Engineer: The target is a cyclic-phosphate processing Receiver domain-containing protein from Mycobacteriales: MAPDVVGNRLKFSGRSAPVPVLSPPMKLFVDDLRDPPDTTWTVVRTSAEALEILRSGVLVTDLSLDHDLGGDDTSRPVVLYLAEYGGWPAIVRVHSANPVGIEWLTGMVERYGPGVSR

The starting binder is a nanobody, numbered sequentially along its chain: QVQLQESGGGLVQAGGSLRLSCAASRSIDDFFAVNWYRQPPGMQRELVATIFGSGRLKYADSVKGRFTISRDRARNTVYLQMNSLKPEDTGVYYCNAEEVSGSGLEGTEYWGQGTQVTVSS

Modelled complex:
Amino acid sequence: MAPDVVGNRLKFSGRSAPVPVLSPPMKLFVDDLRDPPDTTWTVVRTSAEALEILRSGVLVTDLSLDHDLGGDDTSRPVVLYLAEYGGWPAIVRVHSANPVGIEWLTGMVERYGPGVSR
Amino acid sequence: QVQLQESGGGLVQAGGSLRLSCAASRSIDDFFAVNWYRQPPGMQRELVATIFGSGRLKYADSVKGRFTISRDRARNTVYLQMNSLKPEDTGVYYCNAEEVSGSGLEGTEYWGQGTQVTVSS
Repeated sequence: MAPDVVGNRLKFSGRSAPVPVLSPPMKLFVDDLRDPPDTTWTVVRTSAEALEILRSGVLVTDLSLDHDLGGDDTSRPVVLYLAEYGGWPAIVRVHSANPVGIEWLTGMVERYGPGVSR
Repeated sequence: QVQLQESGGGLVQAGGSLRLSCAASRSIDDFFAVNWYRQPPGMQRELVATIFGSGRLKYADSVKGRFTISRDRARNTVYLQMNSLKPEDTGVYYCNAEEVSGSGLEGTEYWGQGTQVTVSS
């Protein structure tokens, strides 16, 4: 921790005005039914909820996608948004059991995004 | 079905320019995106540039400032203007169109046959 201020990374060039208020980076799990593998993930249950977070400017480092989200909802709008507007999480995973959905999501993330992580 | 026909490839010396064309057999307003890919010799295809239906543009870092994607809706044609060409830009350039119909349940992509670009040093 830096000495000039209370134990934080501090008095370097570029730190003066726009030090953001840090939130922990978010790991976002998109699934209407299943819970994530551990409590480090934030869960959303719909494409609309996922989009609200992604549009908010919160830093999302990990995104894990189910395809089917109940009723007519899917995670496809999430991926279409990221393909066009950017802001891809550095790590994207697909955790669906739907083989057509897996192929579609993976294709989009490979074409426009960082590729799918294992 | 959609046909995509690329043209404009050829041999050019480093520092030169080429303009590639991708003529579509259907309105380009129907696509989510029209892309240019390239496949360098012995390597996998890589995305070079995208024009989205909205008009937003994206470029691979390796071509920013040198390549410009554009479209002519009246001719159903997407262009790639390639300036300041380097030997590493050598490859087969493919036009690709991505269609997302309805609620996105029937995504379909279309590929052209490719046009060779060779940049000599």

What does the site look like?

Analyst: It is mostly helical, mixing the target's charged Arg76, Glu84 and Arg111 with hydrophobic and aromatic residues such as Leu80, Tyr85, Met108 and Tyr112. The binder approaches with all three CDR loops. Every structure and outcome here comes from a prediction, so real binding may differ.

Engineer: Each round mutates the best design so far, the template. What happens with Thr50Asp, Phe52Glu, Glu98Leu and Gly104Glu?

Analyst: The set is predicted to be very harmful, and the binder has no reliable placement. In the template, CDR2's Phe52 rests against the target's Ala83 and Glu84, while CDR3's Glu98 pairs with its Arg111 and hydrogen-bonds to its Tyr112. Leucine cannot make those polar bonds, and Glu52 might repel Glu84, but no single mutation can be blamed.

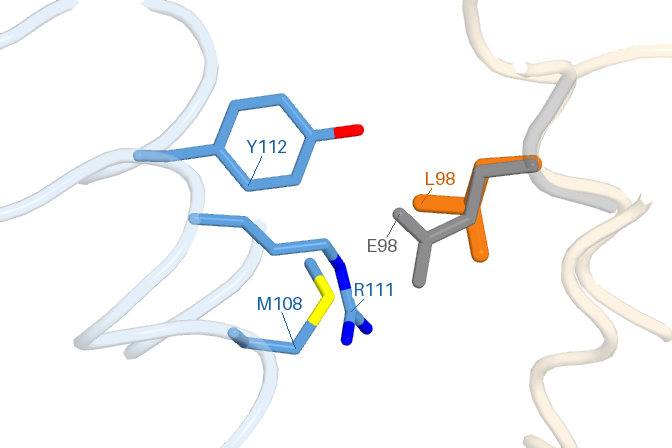
Glu98Leu laid onto the earlier pose near target Met108, Arg111 and Tyr112, with the old side chain gray, the new one orange and target residues blue. Each close-up shows one of several predicted models, with close polar atoms joined by dashes; the text follows the consensus of the predictions, so the two can differ.

Engineer: What about Gly102Ala, in CDR3?

Analyst: It is predicted to be harmless, with no clear benefit. Neither residue makes a lasting contact with the target. The binder's Ser54 gains a backbone hydrogen bond to target Glu84, but the template stays as it is.

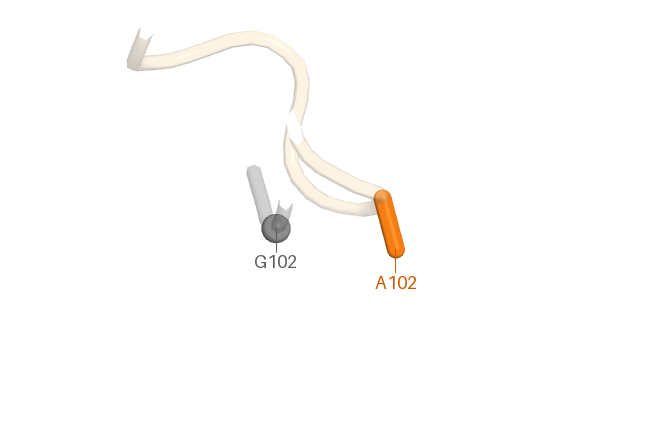
Gly102Ala, with the old binder laid onto the new pose and no target residue close enough to draw.

Engineer: And Gly53Arg, Gly104Ser, Glu106Asp and Glu109Asp together?

Analyst: This variant outperforms the template in silico and replaces it. The mutated residues explain little: Arg53 in CDR2 only grazes target Glu84, while in CDR3, position 104 loses its backbone hydrogen bond to target Arg76 and position 109 its salt bridge to target Arg111. The binder's Ser54 does settle against the target's Glu84 and Tyr85, which may help, but the credit belongs to the group.

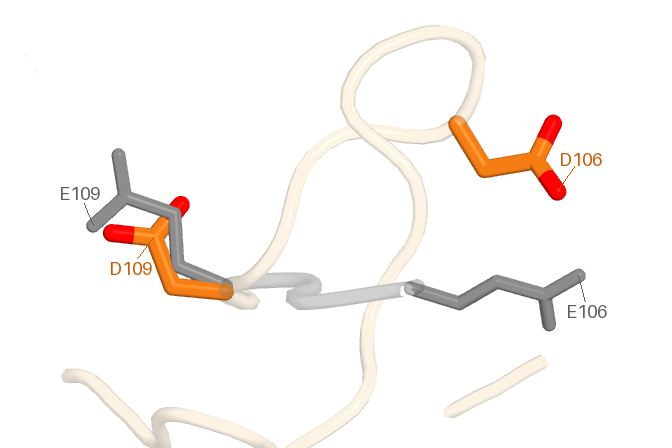
Glu106Asp and Glu109Asp, with the old binder laid onto the new pose and no target residue near enough to show.

Engineer: How do Phe32Val, Ser54Gly, Glu98Lys and Val100Lys fare?

Analyst: They are predicted to diminish binding sharply, leaving the pose uncertain. In the template, CDR1's Phe32 spans the target's Leu80, Ala83, Glu84, Met108 and Tyr112, a reach valine probably lacks. Glycine removes Ser54's hydroxyl, and the lysines put positive charge where the binder meets target Arg111 and Leu80. Any of these could contribute.

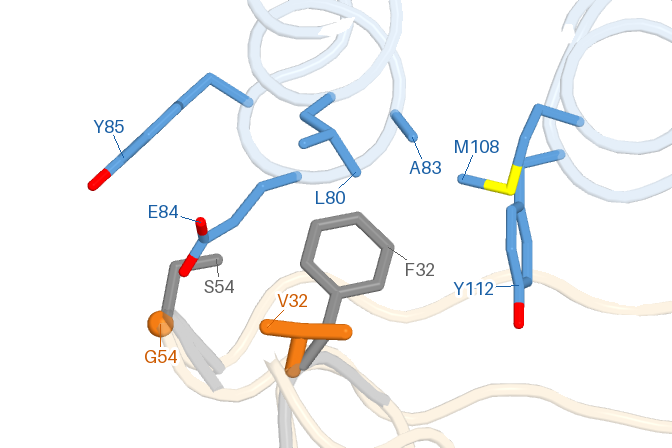
Phe32Val and Ser54Gly laid onto the earlier pose, among target Leu80, Ala83, Glu84, Tyr85, Met108 and Tyr112.

Engineer: What does Gly102Ala do on the current template?

Analyst: Here it is predicted to boost binding, and it is carried forward. Glycine had no stable contact, whereas alanine's methyl group meets the target's Pro77. The same mutation was neutral earlier, so its value seems to depend on the surrounding sequence.

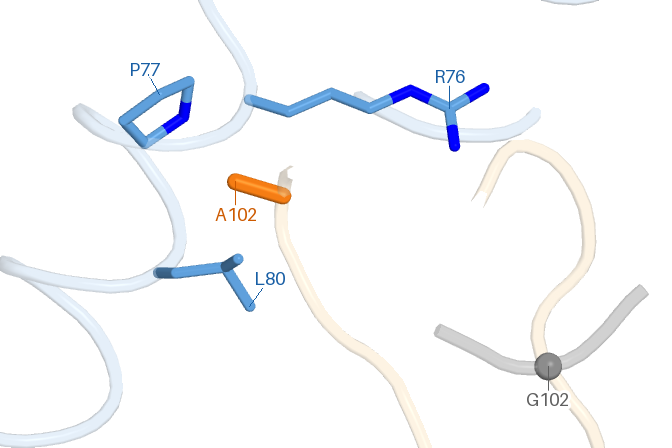
Gly102Ala near target Arg76, Pro77 and Leu80, with the old binder laid onto the new pose.

Engineer: Next, Phe52Val, Arg56Val, Glu98Arg and Ala102Asp?

Analyst: That combination is expected to be a much weaker binder, with no dependable pose. The template's Phe52 covers target Ala83, Glu84 and Tyr112, and its Arg56 hydrogen-bonds to the Ala83 backbone while lying along Tyr85 and Gly86. Valines are probably too short for either job. Arg98 could also repel target Arg111, and Asp102 puts charge where alanine met target Pro77.

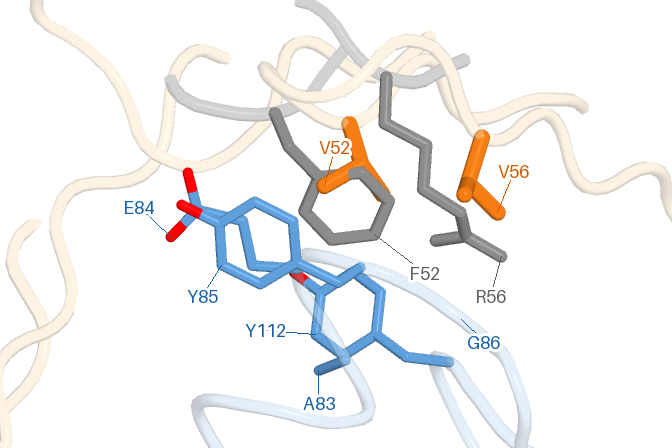
Phe52Val and Arg56Val beside target Ala83, Glu84, Tyr85, Gly86 and Tyr112.

Engineer: What about Gly107Ser, in CDR3?

Analyst: The mutation is predicted to be helpful and joins the template. Serine hydrogen-bonds to the target's Trp104, where glycine had no consistent partner. The binder's framework Tyr37 also gains a hydrogen bond to target Arg111, and its Leu105 settles onto target Arg76 and Pro77. These gains apparently outweigh losses such as Ala102's contact with Pro77.

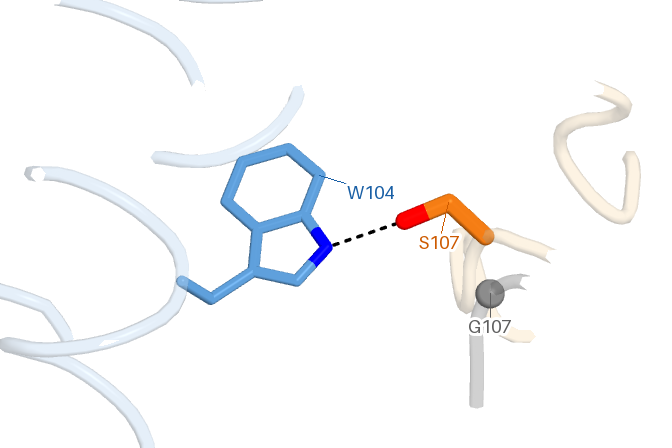
Gly107Ser next to target Trp104.

Engineer: And Phe32Leu, Arg56Lys, Asn96Gly and Ser107Phe?

Analyst: They underperform badly in silico, and the binder cannot be placed with confidence. Phenylalanine cannot supply Ser107's hydrogen bond to target Trp104. Leucine keeps position 32 hydrophobic and lysine keeps position 56 positive, but both change shape, and the binder's Asn96 only skimmed target Arg111. Their separate effects are unknown.

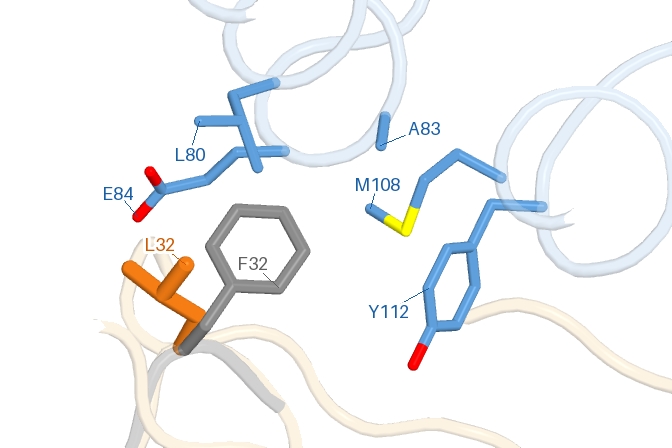
Phe32Leu laid onto the earlier pose, facing target Leu80, Ala83, Glu84, Met108 and Tyr112.

Engineer: How does Ser54Met do alone?

Analyst: A much weaker binder is expected. Methionine still touches the target's Glu84 and Tyr85, but serine's hydrogen bonds to Glu84 disappear. Farther away, the binder's Asp106 loses the salt bridge it makes to target Arg76 in this template, and its Leu105 leaves target Pro77 and Leu80. A small hydroxyl-bearing residue seems to suit this spot better than hydrophobic bulk.

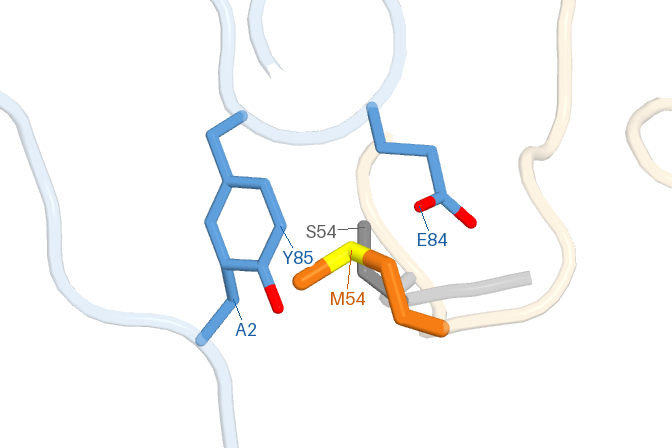
Ser54Met with target Ala2, Glu84 and Tyr85.

Engineer: What about Thr50Tyr, Phe52Tyr, Arg53Leu and Ser107Asn?

Analyst: Together they are predicted to be severely harmful, and no trustworthy pose emerges. The template's Thr50 and Phe52 both lie against target Tyr112, so larger side chains may crowd it. Asparagine may not reproduce Ser107's bond to target Trp104. These remain guesses, since the mutations arrive together.

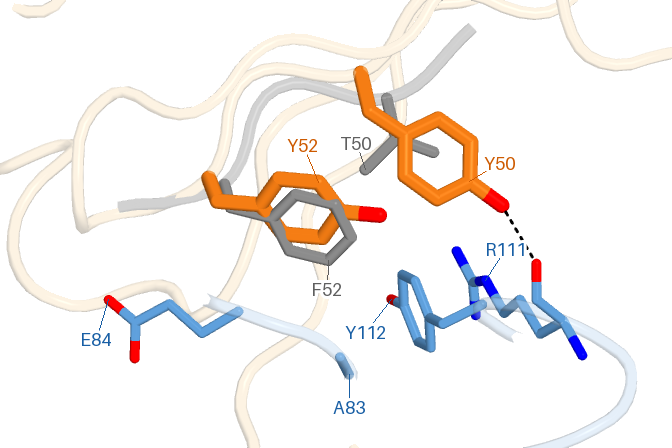
Phe52Tyr and Thr50Tyr near target Ala83, Glu84, Arg111 and Tyr112.

Engineer: And Thr50Lys by itself, in CDR2?

Analyst: It is predicted to diminish binding greatly. Threonine sits against the target's Tyr112, but lysine finds no lasting partner and the pose shifts. The binder's Ala33 and Asn35 also lose Tyr112, and new CDR3 contacts with target Trp104 and Met108 do not compensate. A long, charged side chain probably fits poorly beside that ring.

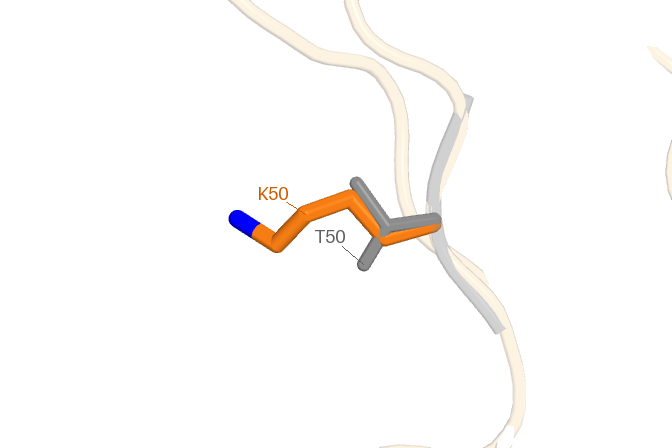
Thr50Lys, with the old binder laid onto the new pose and no target residue within drawing range.

Engineer: What happens with Phe32Glu, in CDR1?

Analyst: The variant underperforms by a wide margin in silico. It adopts a different pose, and of phenylalanine's broad footprint on the target only Leu80 remains. A carboxylate is likely a poor match for a largely nonpolar patch bordered by the target's own acidic Glu84.

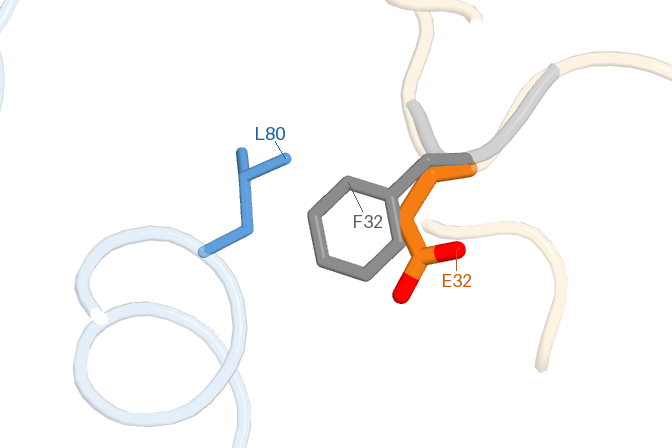
Phe32Glu by target Leu80, with the old binder laid onto the new pose.

Engineer: How about Asp106Tyr, in CDR3?

Analyst: This is expected to be a far weaker binder. Aspartate forms a salt bridge with the target's Arg76, which uncharged tyrosine merely brushes. The binder's neighbouring Leu105 also lets go of target Pro77 and Leu80, suggesting that the charge pair helps hold this stretch of loop in place.

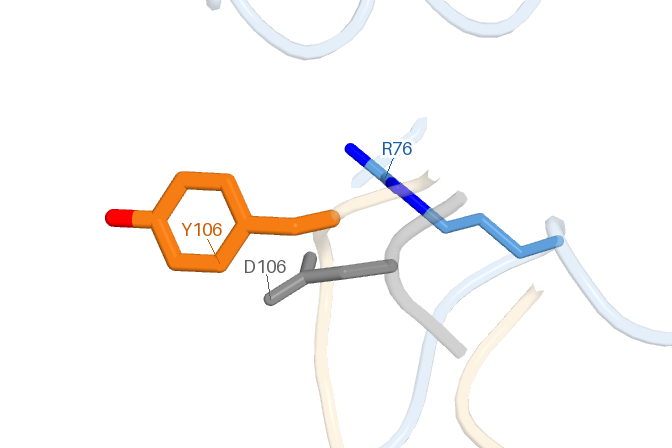
Asp106Tyr beside target Arg76.

Engineer: And Thr50Ser, Ser54Leu, Glu98Asp and Asp106Glu?

Analyst: The group is predicted to be harmful, though less drastically. Asp98 keeps the bonds to target Arg111 and Tyr112, but Ser50 hardly reaches Tyr112. Leu54 retains its backbone bond to target Glu84 while lacking serine's hydroxyl. Glu106 loses the salt bridge to target Arg76 despite keeping its charge, so length may matter there too.

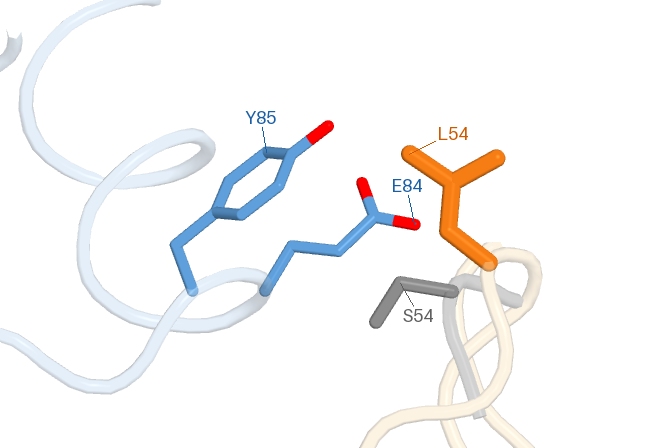
Ser54Leu against target Glu84 and Tyr85.

Engineer: What of Ala33Tyr, Ser54Met, Arg56His and Asp109Arg?

Analyst: They are predicted to diminish binding heavily. The pose shifts: Tyr33 reaches the target's Leu80 and Met108, and His56 hydrogen-bonds to its Glu84, but the binder's Phe32 loses much of its footprint. The template's Asp109 pairs with target Arg111, whereas Arg109 brings a like charge near it. That repulsion may contribute, although Ser54Met was already damaging alone.

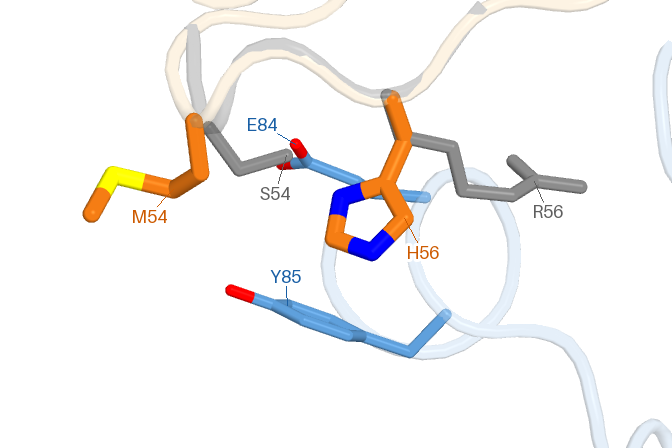
Arg56His and Ser54Met near target Glu84 and Tyr85, with the old binder laid onto the new pose.

Engineer: What does Arg53Ile do, in CDR2?

Analyst: It underperforms the template in silico. Both side chains only graze the target's Glu84, so direct contacts explain little. The binder's Ser54 gains a hydrogen bond to Glu84, but its Phe32 and Ala33 lose target Tyr112, hinting at an indirect effect on how the loops sit.

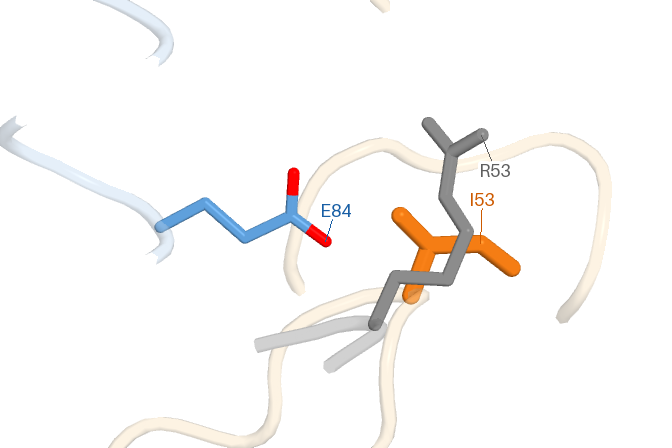
Arg53Ile next to target Glu84.

Engineer: Which design comes out best overall?

Analyst: The template from round seven, carrying Gly53Arg, Gly102Ala, Gly104Ser, Glu106Asp, Gly107Ser and Glu109Asp. It is expected to be a far stronger binder than the start, with a confidently predicted interface: QVQLQESGGGLVQAGGSLRLSCAASRSIDDFFAVNWYRQPPGMQRELVATIFRSGRLKYADSVKGRFTISRDRARNTVYLQMNSLKPEDTGVYYCNAEEVSASSLDSTDYWGQGTQVTVSS

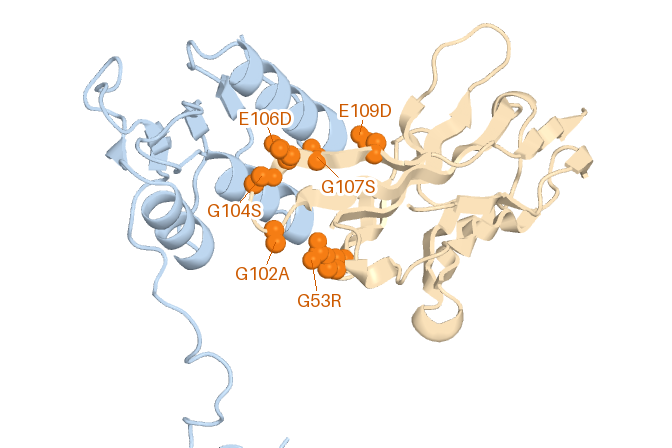
The final complex, with the target pale blue, the binder pale orange and side chains that differ from the start shown as orange spheres.

Engineer: So what does this target want from a binder?

Analyst: The predictions favor a hydrophobic centre with well-placed polar partners around it. The binder's Phe32 covers the patch formed by target Leu80, Ala83, Met108 and Tyr112, while its compact Thr50 and aromatic Phe52 lie against Tyr112. Small hydroxyl-bearing residues suit binder positions 54 and 107, bonding to target Glu84 and Trp104, and arginine is preferred to isoleucine at 53.

The target's arginines are met by acids: Asp106 for Arg76, and Glu98 and Asp109 for Arg111, though the latter two were only ever changed in groups. The predictions argue against a carboxylate at binder position 32, lysine at 50, hydrophobic bulk at 54 and loss of the acid at 106. Less certainly, they also disfavor positive charge facing the target's Arg111.